The target is the transcriptional activator FlhC from an unclassified Acidovorax.

Target sequence: MQLAKLEQLQYARELIQAKLRLSIVAALTDLTLEPLRKMWKEIHGERSPNGKLPESALSYVKTVQMVRNLSAIVLLHQRLHKTKEIQPRTLLQTWHAHNALLGQVDPSNVLDINAAYYALRDVRSNLLTVMQCNNCRISYIYDRELSLTSHCPYCKGE

Starting binder sequence: MKVDSDIRRFWESLLEDKELSAAEARRRFKEIMTKKGVPEEDIDDFFFLLFFVARSPNPENSDLDALLAL

A model of the two together, with the target as the first chain:
């Protein structure tokens, strides 16, 4: 048995338990989709969702609180792992830490792992910018086409 | 882990004064951390998480310990 393959299968299980999309699981673990679909059905008792799904952080931002939470994921990943590169371990550790800390103080902060992944990916690809507020110097995610990020999520009207 | 008393006092004041602005809170935190030799970039990233927790509905004194463990 190859230990490296076993490790990726264990990560795939954790990512699927978290309901990360199988195309993303496959990309992160280098596993093919067939075993991942079987694993998904075994874990969740139903087939994975198909059809057209949101594919960007922008599709998840519906409130100022989501801007804060996605900003926290990006900053936390950088603080814990010192990289913009996304691996199963870094995504899972960051997502678990976010939910354990920020979800505990406010359950509405519990974050969809897909939203976390897309925020990290979009910052790595420069599709999202990390901007600093000119007033309070807090960093937050910004996109020109996303009105909820047009102002600092703390200072209102920045 | 033992929390520095200056950081603990700052945290307690932040929880007590809900009207303290993000800009003023950052200024106070930066003053403390700069005296301790922390690089400015590490100060800003950590302050964001700290302020996020402090302005949640139910922050507690012990939440600082969880933040520092990150």
């Amino acid at each position: 048995m190859q230990l490296a393959k076993l490790e990726q299968l264990q990560y795939a299980r954790e990512l699927i338990q978290a309901k990360l999309r199988l195309s993303i699981v496959a990309a992160l673990t280098d596993l093919t989709l067939e075993p991942l679909r079987k694993m998904w059905k075994e874990i969740h008792g139903e087939r994975s969702p198909n059809g057209k799904l949101p594919e960007s952080a922008l599709s998840y931002v519906k409130t100022v609180q989501m801007v804060r939470n996605l900003s926290a994921i990006v900053l936390l990943h950088q603080r814990l792992h010192k990289t913009k590169e996304i691996q199963p371990r870094t995504l899972l550790q960051t997502w678990h830490a976010h939910n354990a800390l920020l979800g505990q103080v406010d359950p509405s902060n519990v974050l969809d792992i897909n939203a976390a992944y897309y925020a990290l990916r979009d910052v790595r690809s420069n599709l999202l910018t990390v901007m600093q507020c000119n007033n309070c110097r807090i960093s937050y995610i910004y996109d020109r086409e996303l009105s909820l990020t047009s102002h600092c999520p703390y200072c209102k009207g920045e | 882990m033992k929390v520095d008393s200056d950081i603990r006092r700052f945290w307690e004041s932040l929880l007590e004064d809900k009207e303290l602005s993000a800009a003023e809170a950052r200024r106070r935190f930066k003053e403390i951390m700069t005296k301790k030799g922390v690089p400015e970039e590490d100060i800003d990233d950590f302050f964001f998480l700290l302020f996020f927790v402090a302005r949640s509905p139910n922050p507690e004194n012990s939440d600082l310990d969880a933040l520092l463990a990150l």

Every structure and binding effect described here is a computed prediction, and none has been measured.

Q: In which direction does the pair R26L and L67F shift affinity for the target?

A: Downward; predicted affinity drops. In the starting binder, R26 in helix 2 lies against target R137 despite their like charges, and L67 in helix 4 touches target L101. Removing that repulsion sounds helpful, but the variant has no reliable modelled pose, and neither change can be singled out. The starting design remains the incumbent.

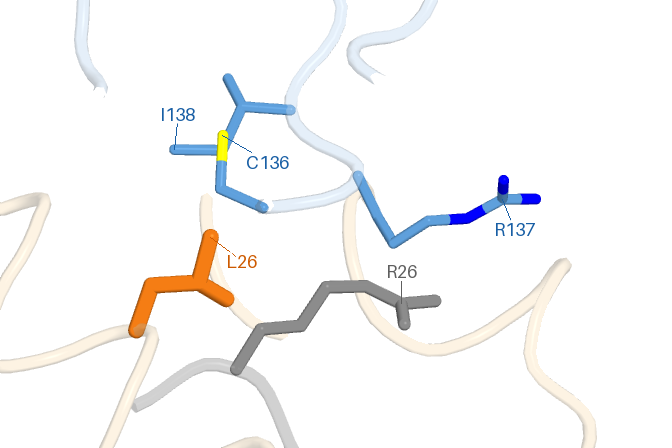
R26L near target C136, R137 and I138, with the old side chain in gray, the new one in orange and target residues in blue. These views use one predicted model apiece and draw its polar contacts as dashes; a bond that most other predictions lack is treated as absent in the text.

Q: Could P57K cost the binder some of its grip?

A: No, the predicted grip tightens. The loop lysine touches target D106, as the proline did, and neighboring binder N58 gains a backbone-to-backbone hydrogen bond with target V105. No salt bridge appears, so the benefit may come from freeing the loop of proline's rigid ring. P57K is carried forward.

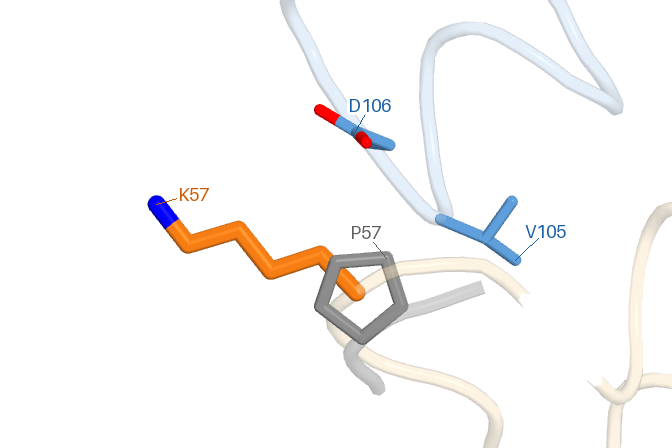
P57K beside target V105 and D106.

Q: Is binding enhanced by the variant with F51M and L67F?

A: No, predicted binding is greatly diminished. In the incumbent, F51 in helix 3 rests against target I138 and Y154, while L67 meets target L101. The variant cannot be placed with confidence. Losing a flat ring or adding bulk at 67 could be responsible, and both changes are dropped.

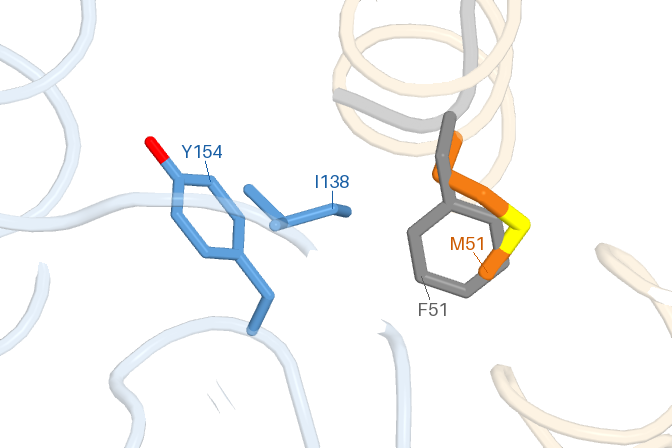
F51M with target I138 and Y154.

Q: Would the D45N variant be preferred over the incumbent?

A: No, the incumbent is predicted to bind better. Neither side chain at this helix 3 position makes a lasting target contact, though binder A23 loses touch with target N135. The contacts explain little; the negative charge may help at a distance, perhaps through target R79.

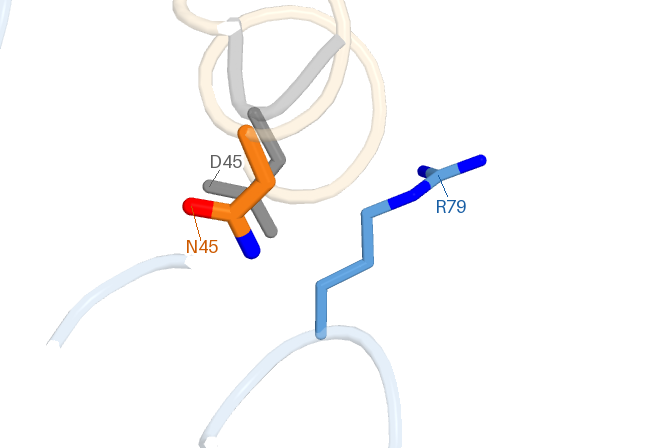
D45N and target R79.

Q: Should I prioritize N58D when choosing which binders to make?

A: No, deprioritize it; predicted binding falls. The backbone of loop residue N58 bonds to target V105, and with aspartate no dependable pose emerges. One possible reason is that the new charge sits poorly near acidic target D106.

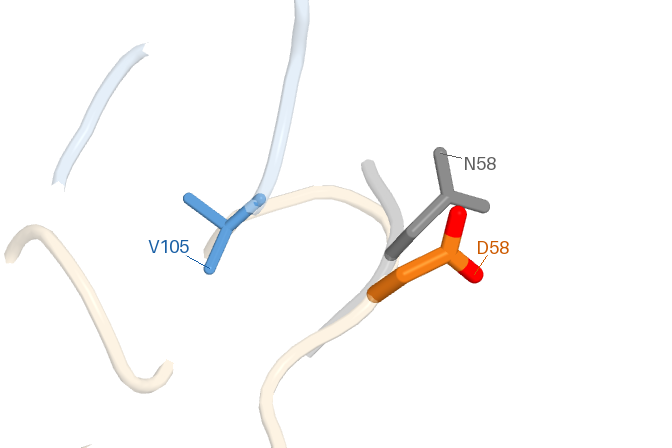
N58D next to target V105.

Q: Which way does F51V move affinity?

A: Downward; affinity likely drops. Valine fails to maintain the ring's contacts with target I138 and Y154. Binder D45 reaches target R79, but binder A23, F48 and F52 lose target C136, S71 and N69, respectively. The short side chain probably leaves this hydrophobic patch uncovered, so F51 stays.

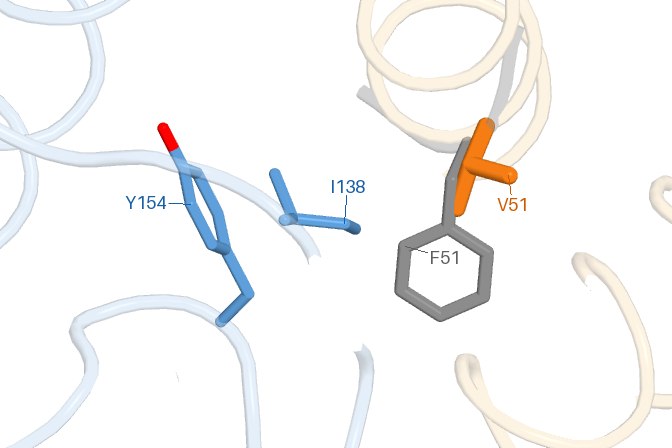
F51V with target I138 and Y154.

Q: Could F48Q loosen the binder's hold?

A: No, the predicted hold becomes much tighter. F48 in helix 3 contacts target S71, A72, L75, I138 and Y154. Glutamine keeps L75 and I138, and adds contact with target S139 and a hydrogen bond to its backbone. Binder D45 and L49 also settle against target L75, although binder F51 loses target I138.

The amide likely satisfies a backbone group that a phenyl ring cannot, and its slimmer shape may let the helix seat better. This variant becomes the incumbent.

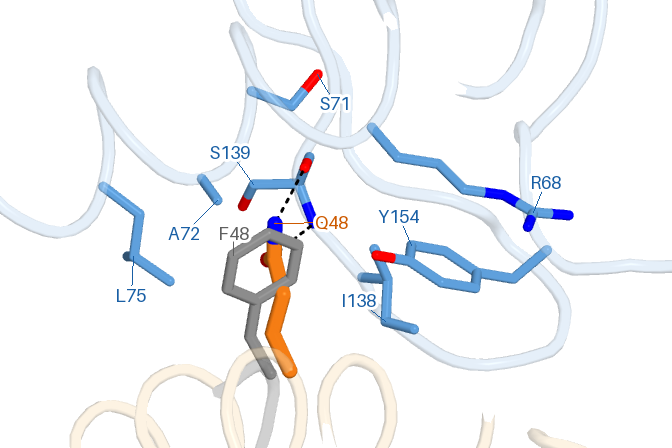
F48Q among target R68, S71, A72, L75, I138, S139 and Y154.

Q: Do D42E and A66Y together enhance binding?

A: No, modelled binding is diminished. In helix 3, glutamate loses the salt bridge that D42 makes with target R79. In helix 4, tyrosine leans on target L101, which alanine only grazed, while binder L49 and V53 lose target L76 and V105. The added bulk may shift the interface, but neither change is isolated, and neither is kept.

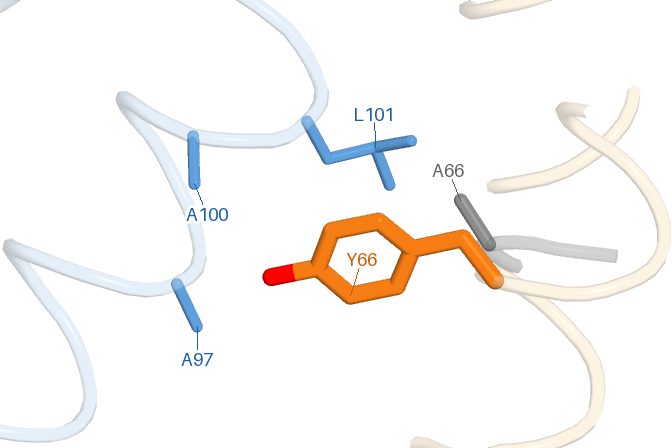
A66Y near target A97, A100 and L101.

Q: Would the variant with P59L and L67G be preferred for engaging the target?

A: No, the incumbent is expected to bind far better. Leucine at loop position 59 gains contact with target V105, but glycine gives up the contact of L67 with target L101. The backbone bond from binder N58 to target V105 also disappears. A rearranged loop or a glycine-weakened helix 4 could account for the result.

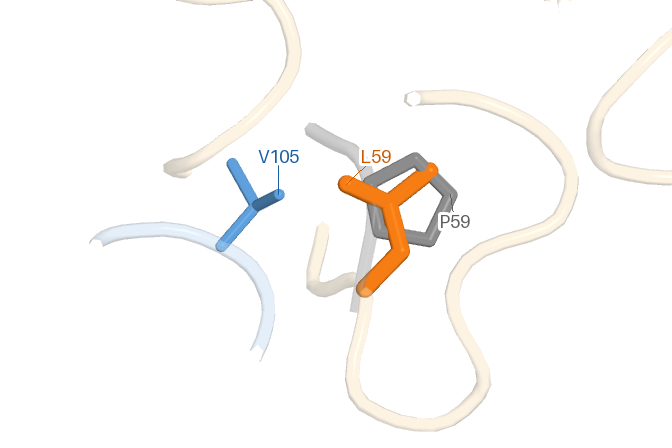
P59L beside target V105.

Q: Should I prioritize F46Y together with V53A?

A: Yes, prioritize it; predicted binding rises. Both sit in helix 3. F46 has no consistent contact in the incumbent, whereas tyrosine touches target R79 and hydrogen bonds to it. Alanine preserves valine's contact with target V105, and the backbone of binder K57 gains hydrogen bonds to target V105 and D106.

The new hydroxyl may help, and so may extra room for the loop. Both changes are carried forward.

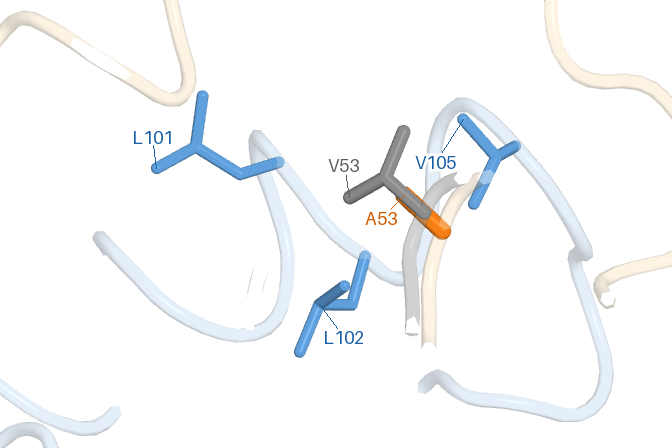
V53A with target L101, L102 and V105.

Q: In which direction do F52M and L70I shift affinity?

A: Upward; affinity likely rises. Methionine in helix 3 retains phenylalanine's contacts with target R68, N69, A72, L102 and Y154, losing only N109. At the binder's C-terminus, isoleucine keeps contact with target L76 and L101 and the backbone hydrogen bond to target R79, while also nestling against that arginine. Binder N61 gains hydrogen bonds with target Q104, though binder Y46 no longer rests on target R79.

Flexible methionine may fit its pocket more comfortably, but the credit cannot be divided. The pair joins the incumbent.

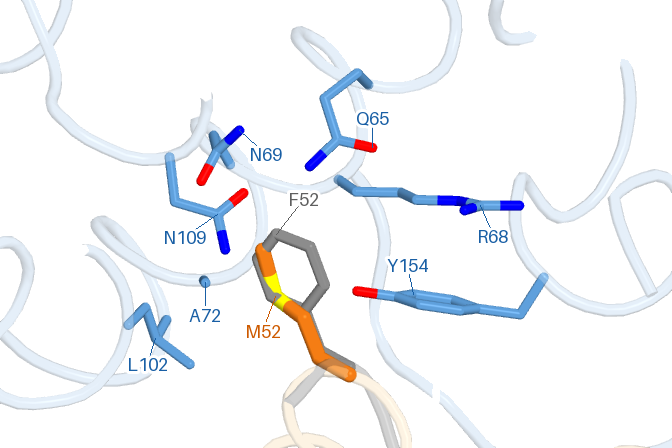
F52M among target Q65, R68, N69, A72, L102, N109 and Y154.

Q: Could A22R with D45G cost the binder some grip?

A: Yes, the predicted grip loosens sharply. A22 in helix 2 touches target C136, and arginine extends to target I138 and Y154, which binder F47 and F51 respectively lose. D45 now contacts target L75 and forms a salt bridge with target R79, while glycine only brushes them. Crowding by arginine and loss of the acid are both plausible causes, and the incumbent stands.

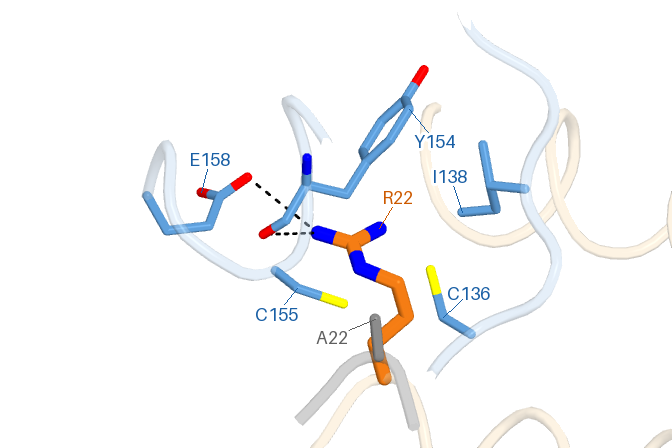
A22R near target C136, I138, Y154, C155 and E158.

Q: Is binding enhanced by L67I?

A: No, predicted binding is essentially unaltered. Isoleucine makes only glancing contact with target L101, suggesting that leucine's closer fit is not critical. L67 stays.

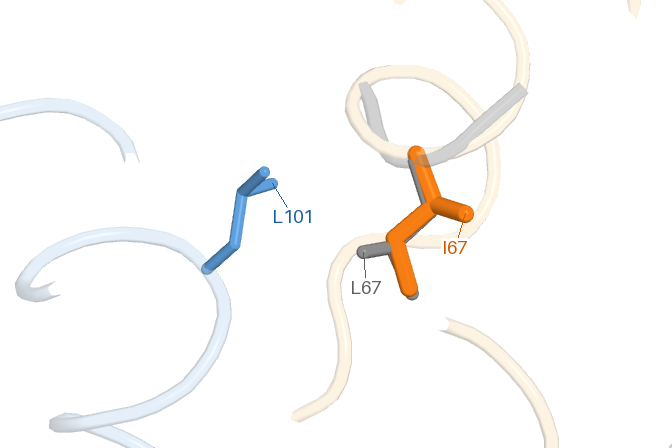
L67I beside target L101.

Q: Would the variant with S62V and A66E be preferred over the incumbent?

A: No; neither is predicted to bind better. Loop valine 62 and helix 4 glutamate 66 turn faint contacts with target V105 and L101 into fuller ones. However, binder N61 loses a hydrogen bond to target Q104, and binder I70 loses target L76. Gains and losses may cancel, and the incumbent is retained.

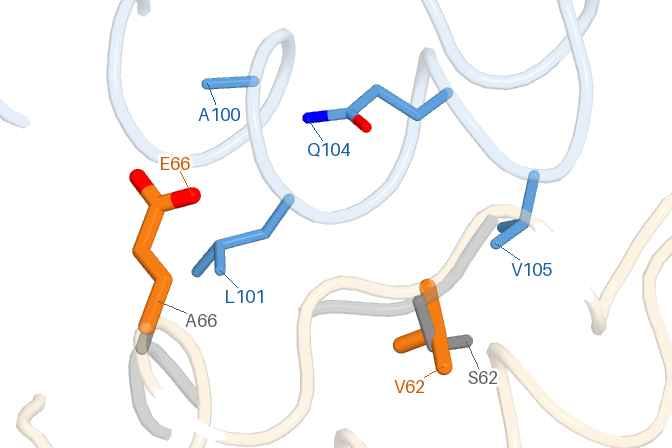
A66E and S62V with target A100, L101, Q104 and V105.

Q: Should I prioritize D42E with L49I?

A: There is no particular reason to; expected binding is about the same. Glutamate touches target R79 without aspartate's salt bridge, suggesting that this bridge is dispensable here. Isoleucine in helix 3 keeps target L75 and L76 and adds target A72, while binder N61 loses contact with target Q104. Neither change is adopted.

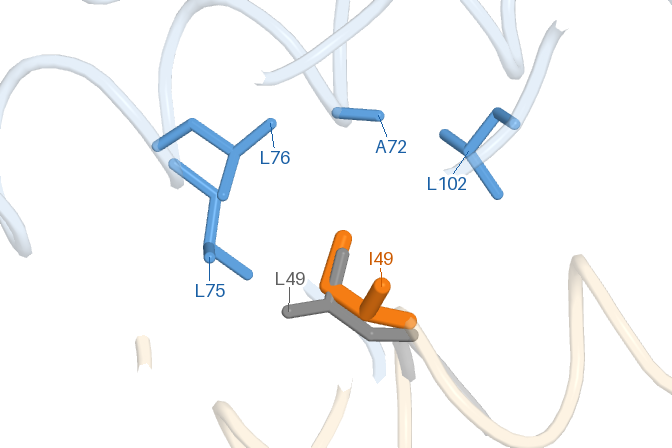
L49I among target A72, L75, L76 and L102.

Q: Which way do D42Q and I70D move affinity?

A: Steeply downward, according to the prediction. Glutamine loses the D42 salt bridge to target R79. Aspartate 70 forms its own, but surrenders isoleucine's contacts with target L76 and L101, and binder D45 loses its bridge to target R79 as well. One new ion pair probably cannot repay those combined losses, so both changes are dropped.

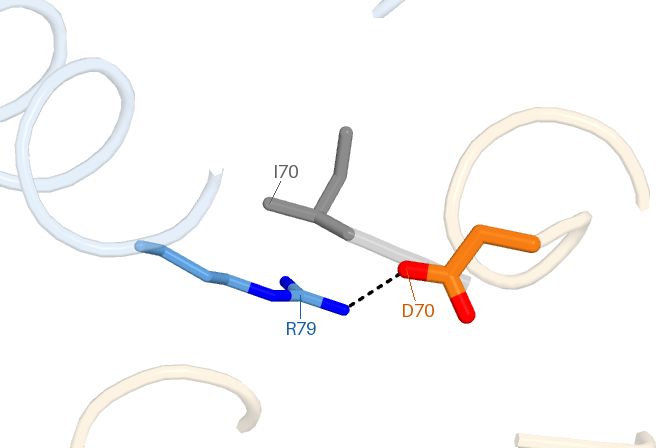
I70D with target R79, the old binder overlaid on the new pose.

The best design overall carries F46Y, F48Q, F52M, V53A, P57K and L70I. It has a confidently modelled interface and is predicted to bind far better than the start.

Final binder sequence: MKVDSDIRRFWESLLEDKELSAAEARRRFKEIMTKKGVPEEDIDDYFQLLFMAARSKNPENSDLDALLAI

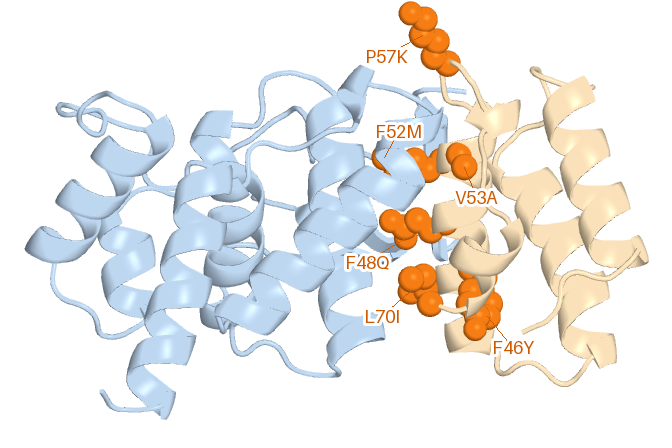
The final complex, with the target in pale blue, the binder in pale orange and side chains that differ from the start as orange spheres.

The predictions favor a binder whose helix 3 mixes hydrophobic contact with well-placed polar groups. The clearest preference is glutamine at 48, bonding to the backbone of target S139. Around it, they favor phenylalanine at 51 against target Y154, an aliphatic residue at 49 against target L75 and L76, and an acid at 45 facing target R79. Tyrosine at 46 with alanine at 53, and methionine at 52 with isoleucine at 70, are supported only as pairs.

In the loop, the predictions favor lysine over proline at 57 and asparagine over aspartate at 58, with backbone hydrogen bonds along target Q104 to D106. Leucine or isoleucine serves at 67, beside target L101.

They disfavor shrinking binder F51 to valine or neutralizing D45. On weaker evidence from paired changes, they also argue against bulky residues at 22 and 66, phenylalanine or glycine at 67, and aspartate in place of the hydrophobic side chain at 70.